Study questions on a minibinder for a DUF4177 domain protein

The target is a DUF4177 domain-containing protein from Mycoplasmatota, shown here as a chain that may be one domain of the whole.

Target sequence: MIMYKTEIIKGVKDTKLRSEKLAELINDQAKNGWDFESAIHAHKYDVIAIFKENPSYKLNQDINKGIKKVTSKFNKVVDAINSKE

The site is mostly the face and edge of a β-sheet. One target strand, Met3 to Ile8, begins just after Met1 and Ile2 and offers a backbone edge as well as the side chains of Tyr4, Lys5, Thr6 and Glu7. Beside it lie a stretch from Glu37 to His43 and another from Asp46 to Lys52. The surface is mixed: greasy at Ile40, Ile48 and Ile50, aromatic at Tyr4, and charged at Glu7, Glu37, Asp46 and Lys52.

The binder is a minibinder of 93 residues.

Starting design: SEEELEELLKRLKKELGKASREVLKSKNPREALEGTKIILPVSGDRYLIFQVLPGGRAVVVAPGIEEKIVVELLKFFAKTIYNLGVEVDKIEN

Its third strand (around residues 56 to 63) runs along the target's Met1 to Glu7 segment, where Ala58 and Val60 make backbone hydrogen bonds to Thr6 and Tyr4. Its third helix (around residues 67 to 86) lies across the sheet. All structures here are computed, and every effect on binding comes from a prediction model's scoring of the interface, not from an experiment. Each mutant is built on the current lead, the best-ranked design up to that point.

1. Q: The binder's Val61, on strand 3, rests against the target's Met1. Is lysine in place of Val61 deleterious to predicted binding of the target?

A: No; it is predicted to be advantageous, by a large margin, and the change is carried forward. Lys61 still lies against Met1. Nearby, the binder's Ala62 now meets the target's Tyr4, and Val71 meets Glu37. A likely reason is that lysine's long chain can cover Met1 while its charge stays in water, though the contacts alone don't account for so large a gain.

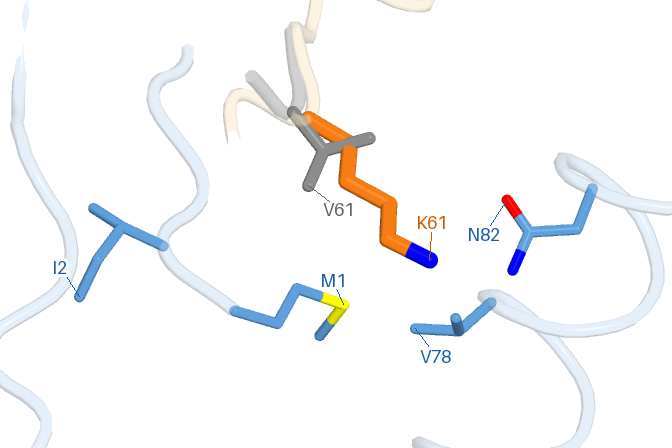
Close-up of lysine in place of Val61, with the old binder laid onto the new pose, the old side chain gray, the new one orange, and the target's Met1, Ile2, Val78 and Asn82 blue. Here and below, any dashes link polar atoms that lie close in one sampled model; the text follows the consensus of the predictions, so the two can differ.

2. Q: Two changes come together: lysine in place of Pro41, on strand 1, and asparagine in place of Tyr82, on helix 3. Pro41 has no lasting contact with the target. Tyr82 lies over the target's Ile8, Ala42, His43, Asp46 and Ile48, and hydrogen-bonds to Asp46. Does this pair compromise predicted binding relative to the current lead?

A: No, it's a predicted improvement, a plain one, and both changes are kept. Asn82 still touches Ala42 and Ile48 and keeps the hydrogen bond to Asp46, while Lys41 stays clear of the target. Ala62 loses its contact with Tyr4 and a backbone hydrogen bond to Ile2, and Val71 loses Glu37. The interface has fewer contacts, so contacts don't explain the gain. Asparagine's polarity probably suits Asp46, but the two changes aren't separated.

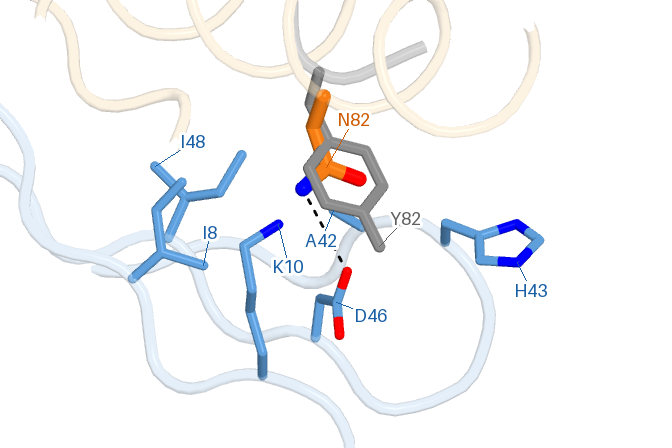
Close-up of asparagine in place of Tyr82, with the target's Ile8, Lys10, Ala42, His43, Asp46 and Ile48.

3. Q: Asn83, next along helix 3, makes only a slight contact with the target's His43. Is predicted binding better after valine in place of Asn83, or not?

A: Not. It's predicted to be far worse, and the current lead stands. The model no longer places the mutant reliably on the target, so there are no new contacts to read. Valine gives up asparagine's polarity, which may matter here, but the small contact with His43 doesn't explain so large a loss.

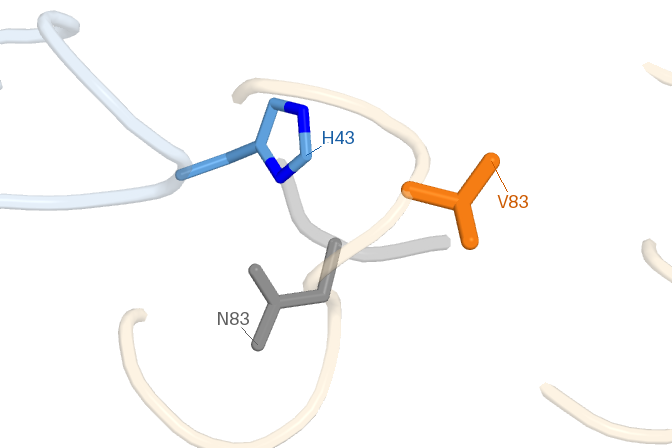
Close-up of valine in place of Asn83, with the mutant laid onto the earlier design's pose and the target's His43 drawn.

4. Q: Leucine goes in place of Arg57, on strand 3, together with threonine in place of Val70, on helix 3. Arg57 touches the target's Thr6 and Glu7 and forms a salt bridge with Glu7; Val70 rests on Tyr4. Does the double mutant still hold onto the target as well as before, by prediction?

A: No, it is expected to hold on far less well, and neither change is kept. Leu57 still meets Thr6, and the backbone there still bonds to it, but the salt bridge to Glu7 is gone. Thr70 keeps its place on Tyr4. Elsewhere, Val59 and Lys61 lose Met3 and Leu74 loses Lys5, while Lys41, Tyr47 and Ile49 pick up the target's Glu85, Val78 and Phe74. An uncharged leucine can't pair with Glu7, which probably costs something, but the share of each change is unknown.

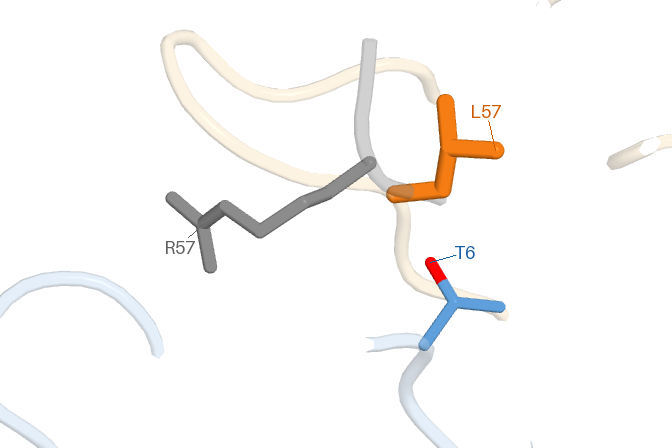
Close-up of leucine in place of Arg57, with the old binder laid onto the new pose and the target's Thr6 drawn.

5. Q: Glu67, at the start of helix 3, touches the target's Tyr4 and Lys52 and forms a salt bridge with Lys52, although the target's Glu37, of like charge, is close by. Report the expected binding outcome of valine in place of Glu67 relative to the current lead.

A: Likely impaired relative to the lead, and severely, so Glu67 stays. The model finds no dependable placement for the mutant. Valine has no charge to offer Lys52, and losing that pairing is the likeliest reason. Relief from the nearby Glu37 evidently doesn't make up for it in the prediction.

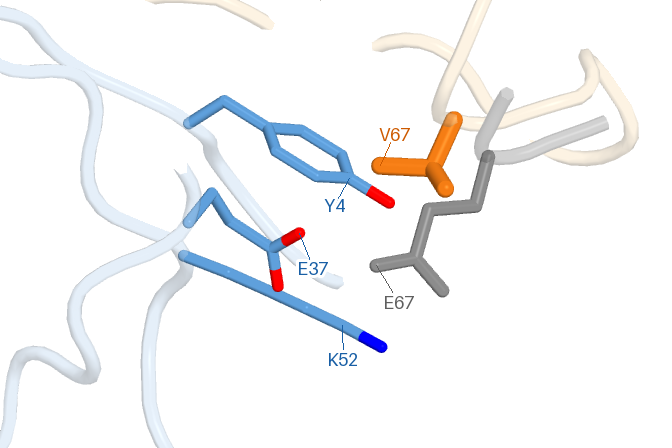
Close-up of valine in place of Glu67, with the mutant laid onto the earlier design's pose and the target's Tyr4, Glu37 and Lys52 drawn.

6. Q: Tryptophan goes in place of Tyr47, on strand 2, and tyrosine in place of Glu67. Tyr47 only grazes the target's Met1; Glu67 has the contacts just described. Is this pair deleterious to predicted binding of the target?

A: Yes, deleterious, with a large predicted loss, and the lead is unchanged. Trp47 has no lasting contact with the target. Tyr67 still lies against Tyr4 but no longer reaches Lys52. An aromatic ring can take up the space yet can't replace the negative charge, which fits the valine result at the same position. What tryptophan adds or subtracts can't be told.

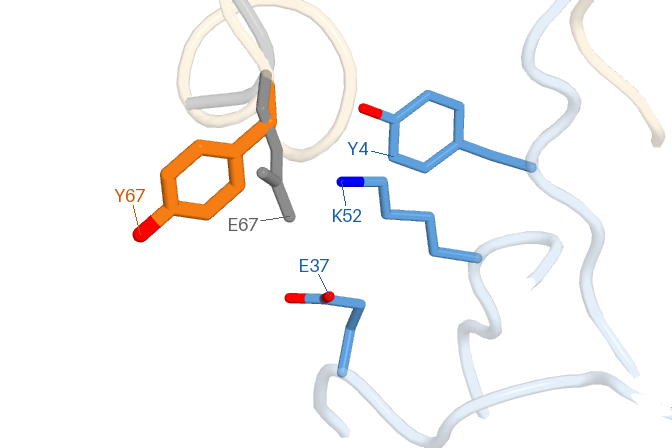
Close-up of tyrosine in place of Glu67, with the target's Tyr4, Glu37 and Lys52.

7. Q: Val70, on helix 3, rests on the target's Tyr4. Does isoleucine in place of Val70 compromise predicted binding relative to the current lead?

A: Yes, it compromises it in the prediction, plainly though not drastically, and valine stays. Ile70 touches Tyr4 just as valine does, so the contacts don't show the cause. The side chains differ only by a little greasy bulk, so a slightly poorer fit is a reasonable guess.

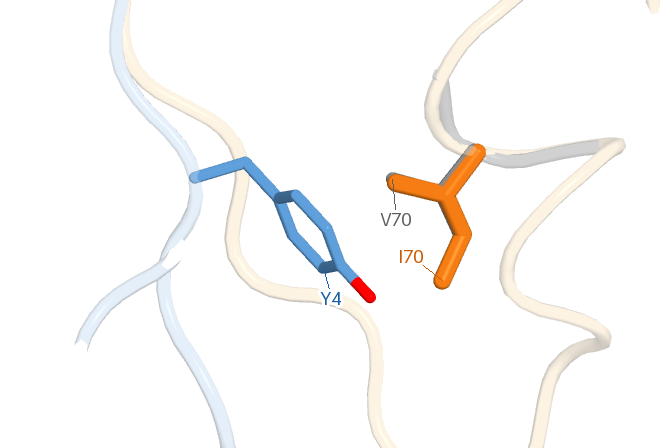
Close-up of isoleucine in place of Val70, with the old binder laid onto the new pose and the target's Tyr4 drawn.

8. Q: Lysine goes in place of Asn28, in a loop away from the target, and asparagine in place of Gly56, on strand 3, which comes only marginally near the target's Ile8. Is predicted binding better after this pair of changes, or not?

A: Not. It's predicted to be far worse, and neither change is carried forward. The binder shifts on the target. Neither new residue settles against it, and three contacts disappear: Arg57 with Thr6, Val59 with Lys5, and Glu67 with Lys52. The loss goes with the shifted pose, but nothing here shows which change brings it about.

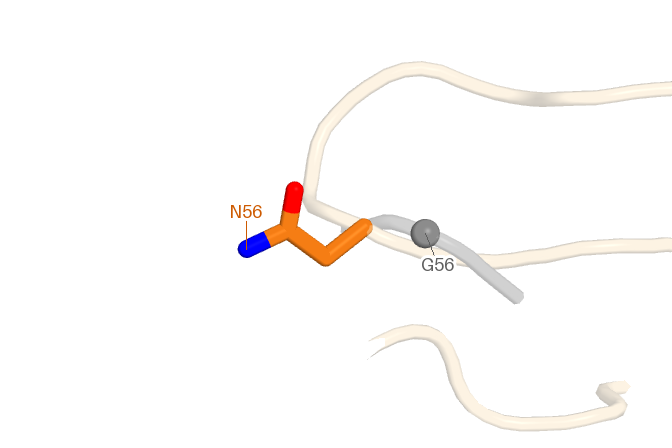
Close-up of asparagine in place of Gly56, with the old binder laid onto the new pose and no target residue close enough to be drawn.

9. Q: Valine goes in place of Glu67 again, now with arginine in place of Asn82. Glu67 has its salt bridge to the target's Lys52; Asn82 touches Ala42 and Ile48 and hydrogen-bonds to Asp46. Does this double mutant still hold onto the target as well as before, by prediction?

A: No, it is expected to hold on far less well, and the lead remains. Neither new residue has a trustworthy position on the target. Valine at 67 already brings a large predicted loss by itself, again probably through the missing charge pair with Lys52. Arginine at 82 doesn't rescue it, and its own effect stays hidden.

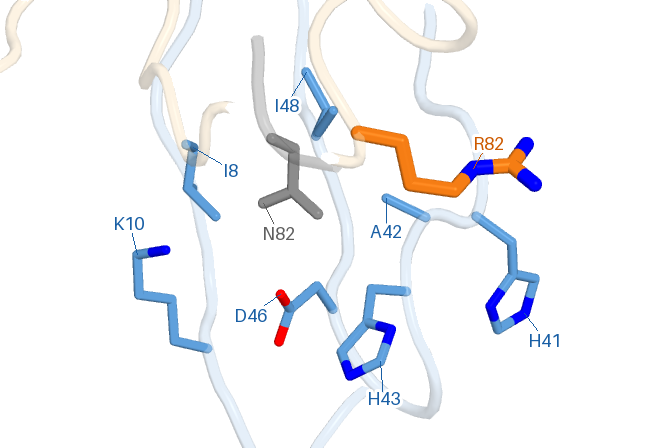
Close-up of arginine in place of Asn82, with the mutant laid onto the earlier design's pose and the target's Ile8, Lys10, His41, Ala42, His43, Asp46 and Ile48 drawn.

10. Q: Lys68 is on helix 3 but makes no lasting contact with the target. Report the expected binding outcome of arginine in place of Lys68 relative to the current lead.

A: Likely comparable to the lead, which keeps its lysine. Arg68 doesn't settle on the target either. The positive charge is preserved at a position away from the contacts, so little change is unsurprising.

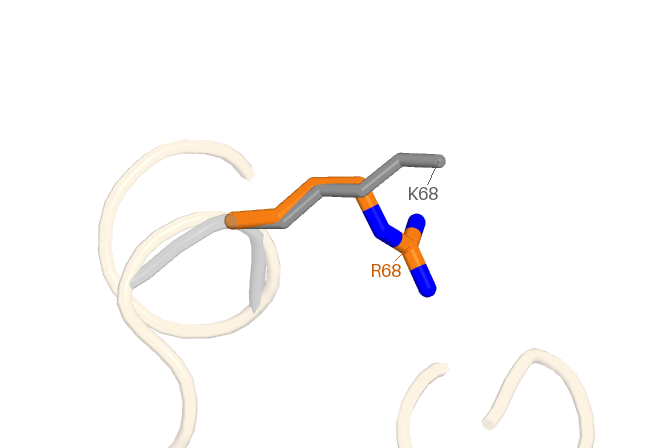
Close-up of arginine in place of Lys68, with the old binder laid onto the new pose and no target residue close enough to be drawn.

11. Q: Leucine goes in place of Lys75 and asparagine in place of Val86, both on helix 3. Lys75 lies over the target's Ile40 and Ile50; Val86 lies against His43. Is this pair deleterious to predicted binding of the target?

A: Yes, deleterious, by a large predicted margin, and both original residues stay. Leu75 covers the same two isoleucines. Asn86 makes only faint contact with His43 and the target's Lys10. Tyr47, Ile49 and Lys61 gain the target's Val78, Val77 and Phe74, with no net benefit. The weakened contact at His43 may contribute, since asparagine is less greasy than valine, but the changes aren't separated.

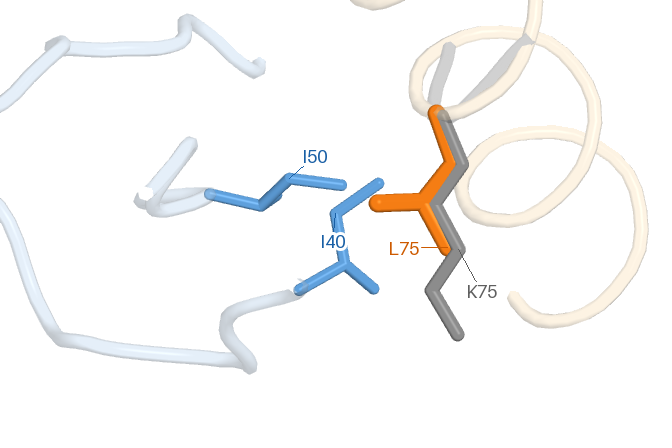
Close-up of leucine in place of Lys75, with the old binder laid onto the new pose and the target's Ile40 and Ile50 drawn.

12. Q: Asparagine goes in place of Gly56 again, this time with lysine in place of Pro63, at the far end of strand 3. Gly56 is marginally near the target's Ile8; Pro63 rests on Met1. Does this pair compromise predicted binding relative to the current lead?

A: No, it's a predicted improvement, a plain one, and both changes join the lead. Asn56 makes light contact with Ile8 and the target's Lys10, while Lys63 leaves Met1 and touches nothing lastingly. Ala62 regains its backbone hydrogen bond to Ile2, and Leu74 trades Lys5 for Ile50. The regained strand pairing may help. Credit can't be divided, but asparagine at 56 is evidently tolerable in this company.

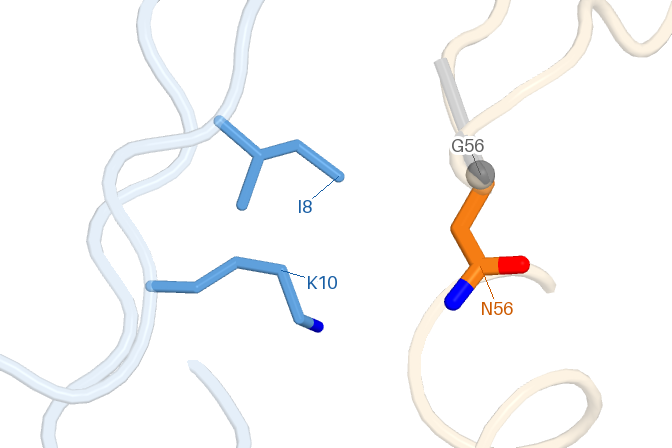
Close-up of asparagine in place of Gly56, with the target's Ile8 and Lys10.

13. Q: Leucine goes in place of Asn56 and glutamine in place of Ala58, both on strand 3. Asn56 lightly touches the target's Ile8 and Lys10; Ala58 makes backbone hydrogen bonds to Thr6. Is predicted binding better after these changes, or not?

A: Not. It's predicted to be far worse, and the lead is kept. The model can't place this mutant with any assurance, so the fate of the backbone bonds is unclear. Leucine is greasier than asparagine and glutamine bulkier than alanine; either could disturb the strand, and the result doesn't say which.

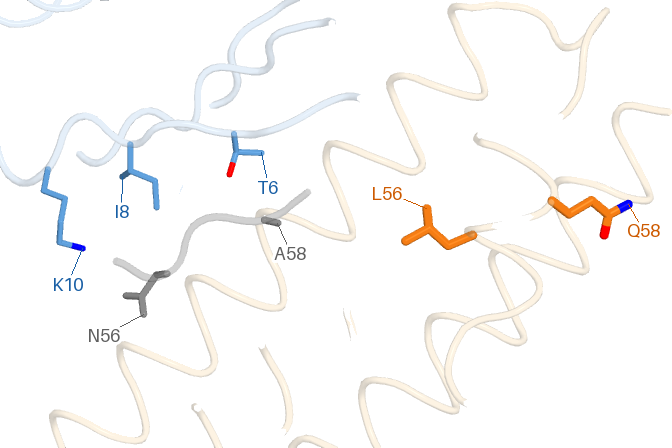
Close-up of glutamine in place of Ala58 and leucine in place of Asn56, with the mutant laid onto the earlier design's pose and the target's Thr6, Ile8 and Lys10 drawn.

14. Q: The binder's own Lys10, on helix 1, has no lasting contact with the target. Does the mutant with arginine in place of Lys10 still hold onto the target as well as before, by prediction?

A: Yes, about as well, and the lead goes on unchanged. Arg10 stays off the target too. One positive side chain replaces another away from the interface, so there is little to alter.

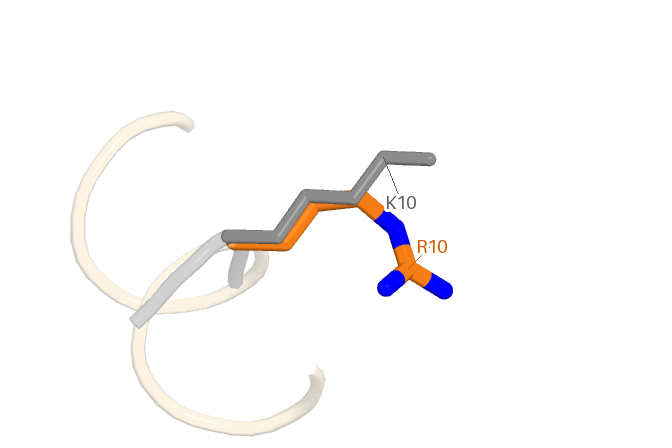
Close-up of arginine in place of the binder's Lys10, with no target residue close enough to be drawn.

15. Q: Ala58, on strand 3, meets the target through backbone hydrogen bonds to Thr6. Report the expected binding outcome of valine in place of Ala58 relative to the current lead.

A: Likely comparable to the lead, which keeps alanine. Val58 makes the same backbone bonds to Thr6. Since the backbone does the work here, a modestly larger side chain probably matters little.

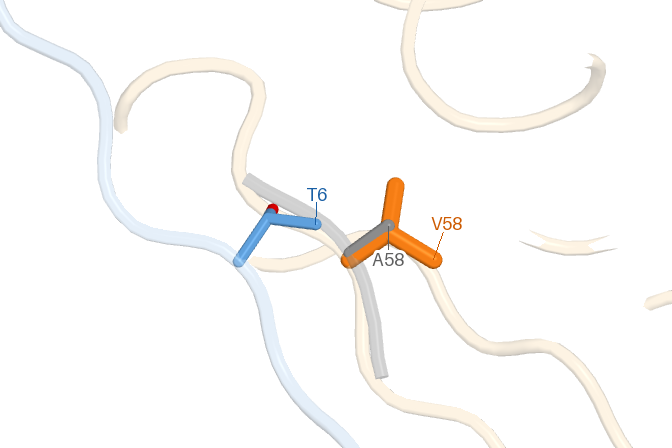
Close-up of valine in place of Ala58, with the old binder laid onto the new pose and the target's Thr6 drawn.

16. Q: Phenylalanine goes in place of Glu67 and lysine in place of Asn83, both on helix 3. In the current lead, Glu67 touches the target's Ile2, hydrogen-bonds to Tyr4 and forms a salt bridge with Lys52; Asn83 is slightly in touch with His43. Is this pair deleterious to predicted binding of the target?

A: Yes, deleterious, with a large predicted loss, and neither change is kept. Phe67 still lies against Lys52 but can't pair with its charge, and the bond to Tyr4 is gone. Lys83 finds no lasting contact, and Val59 loses Lys5. The missing acid is the likelier cause, given the other results at 67, though lysine at 83 may add to the loss.

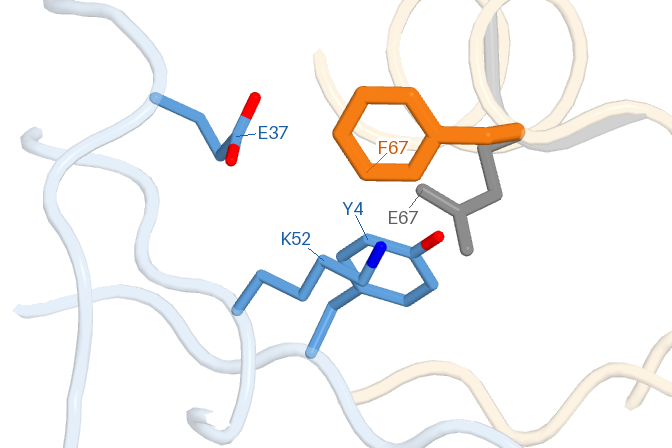
Close-up of phenylalanine in place of Glu67, with the old binder laid onto the new pose and the target's Tyr4, Glu37 and Lys52 drawn.

The best design overall is therefore the lead from mutant 12. It carries lysine at 41, 61 and 63 and asparagine at 56 and 82, and is predicted to bind far better than the start.

Final design: SEEELEELLKRLKKELGKASREVLKSKNPREALEGTKIILKVSGDRYLIFQVLPGNRAVVKAKGIEEKIVVELLKFFAKTINNLGVEVDKIEN

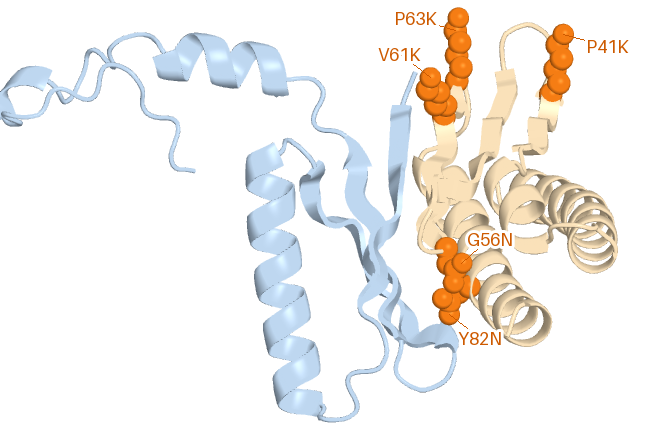
The whole final complex, with the target pale blue, the binder pale orange, and the side chains that differ from the start as orange spheres.

What does this target want from a binder? The predictions favor a strand laid along the target's Ile2 to Glu7 edge, with backbone hydrogen bonds from positions 58, 60 and 62. Position 58 accepts alanine or valine; glutamine is doubtful, having been tried only beside another change. At 61, a lysine that covers Met1 is strongly favored over valine. Arg57 is worth keeping for its salt bridge to Glu7, though its one replacement came with a second change.

On the helix, position 67 gives the clearest lesson: keep the acid that pairs with Lys52. Valine alone fares badly there, and tyrosine and phenylalanine do no better in company. Position 70 favors valine over isoleucine against Tyr4. Asparagine at 82 keeps a hydrogen bond to Asp46 with less bulk than tyrosine, and Asn83 is best not made greasy. Lys75 over Ile40 and Ile50, and Val86 against His43, are safer left alone, although their changes were only tested together. Away from the contacts, at 10 and 68, lysine and arginine look interchangeable.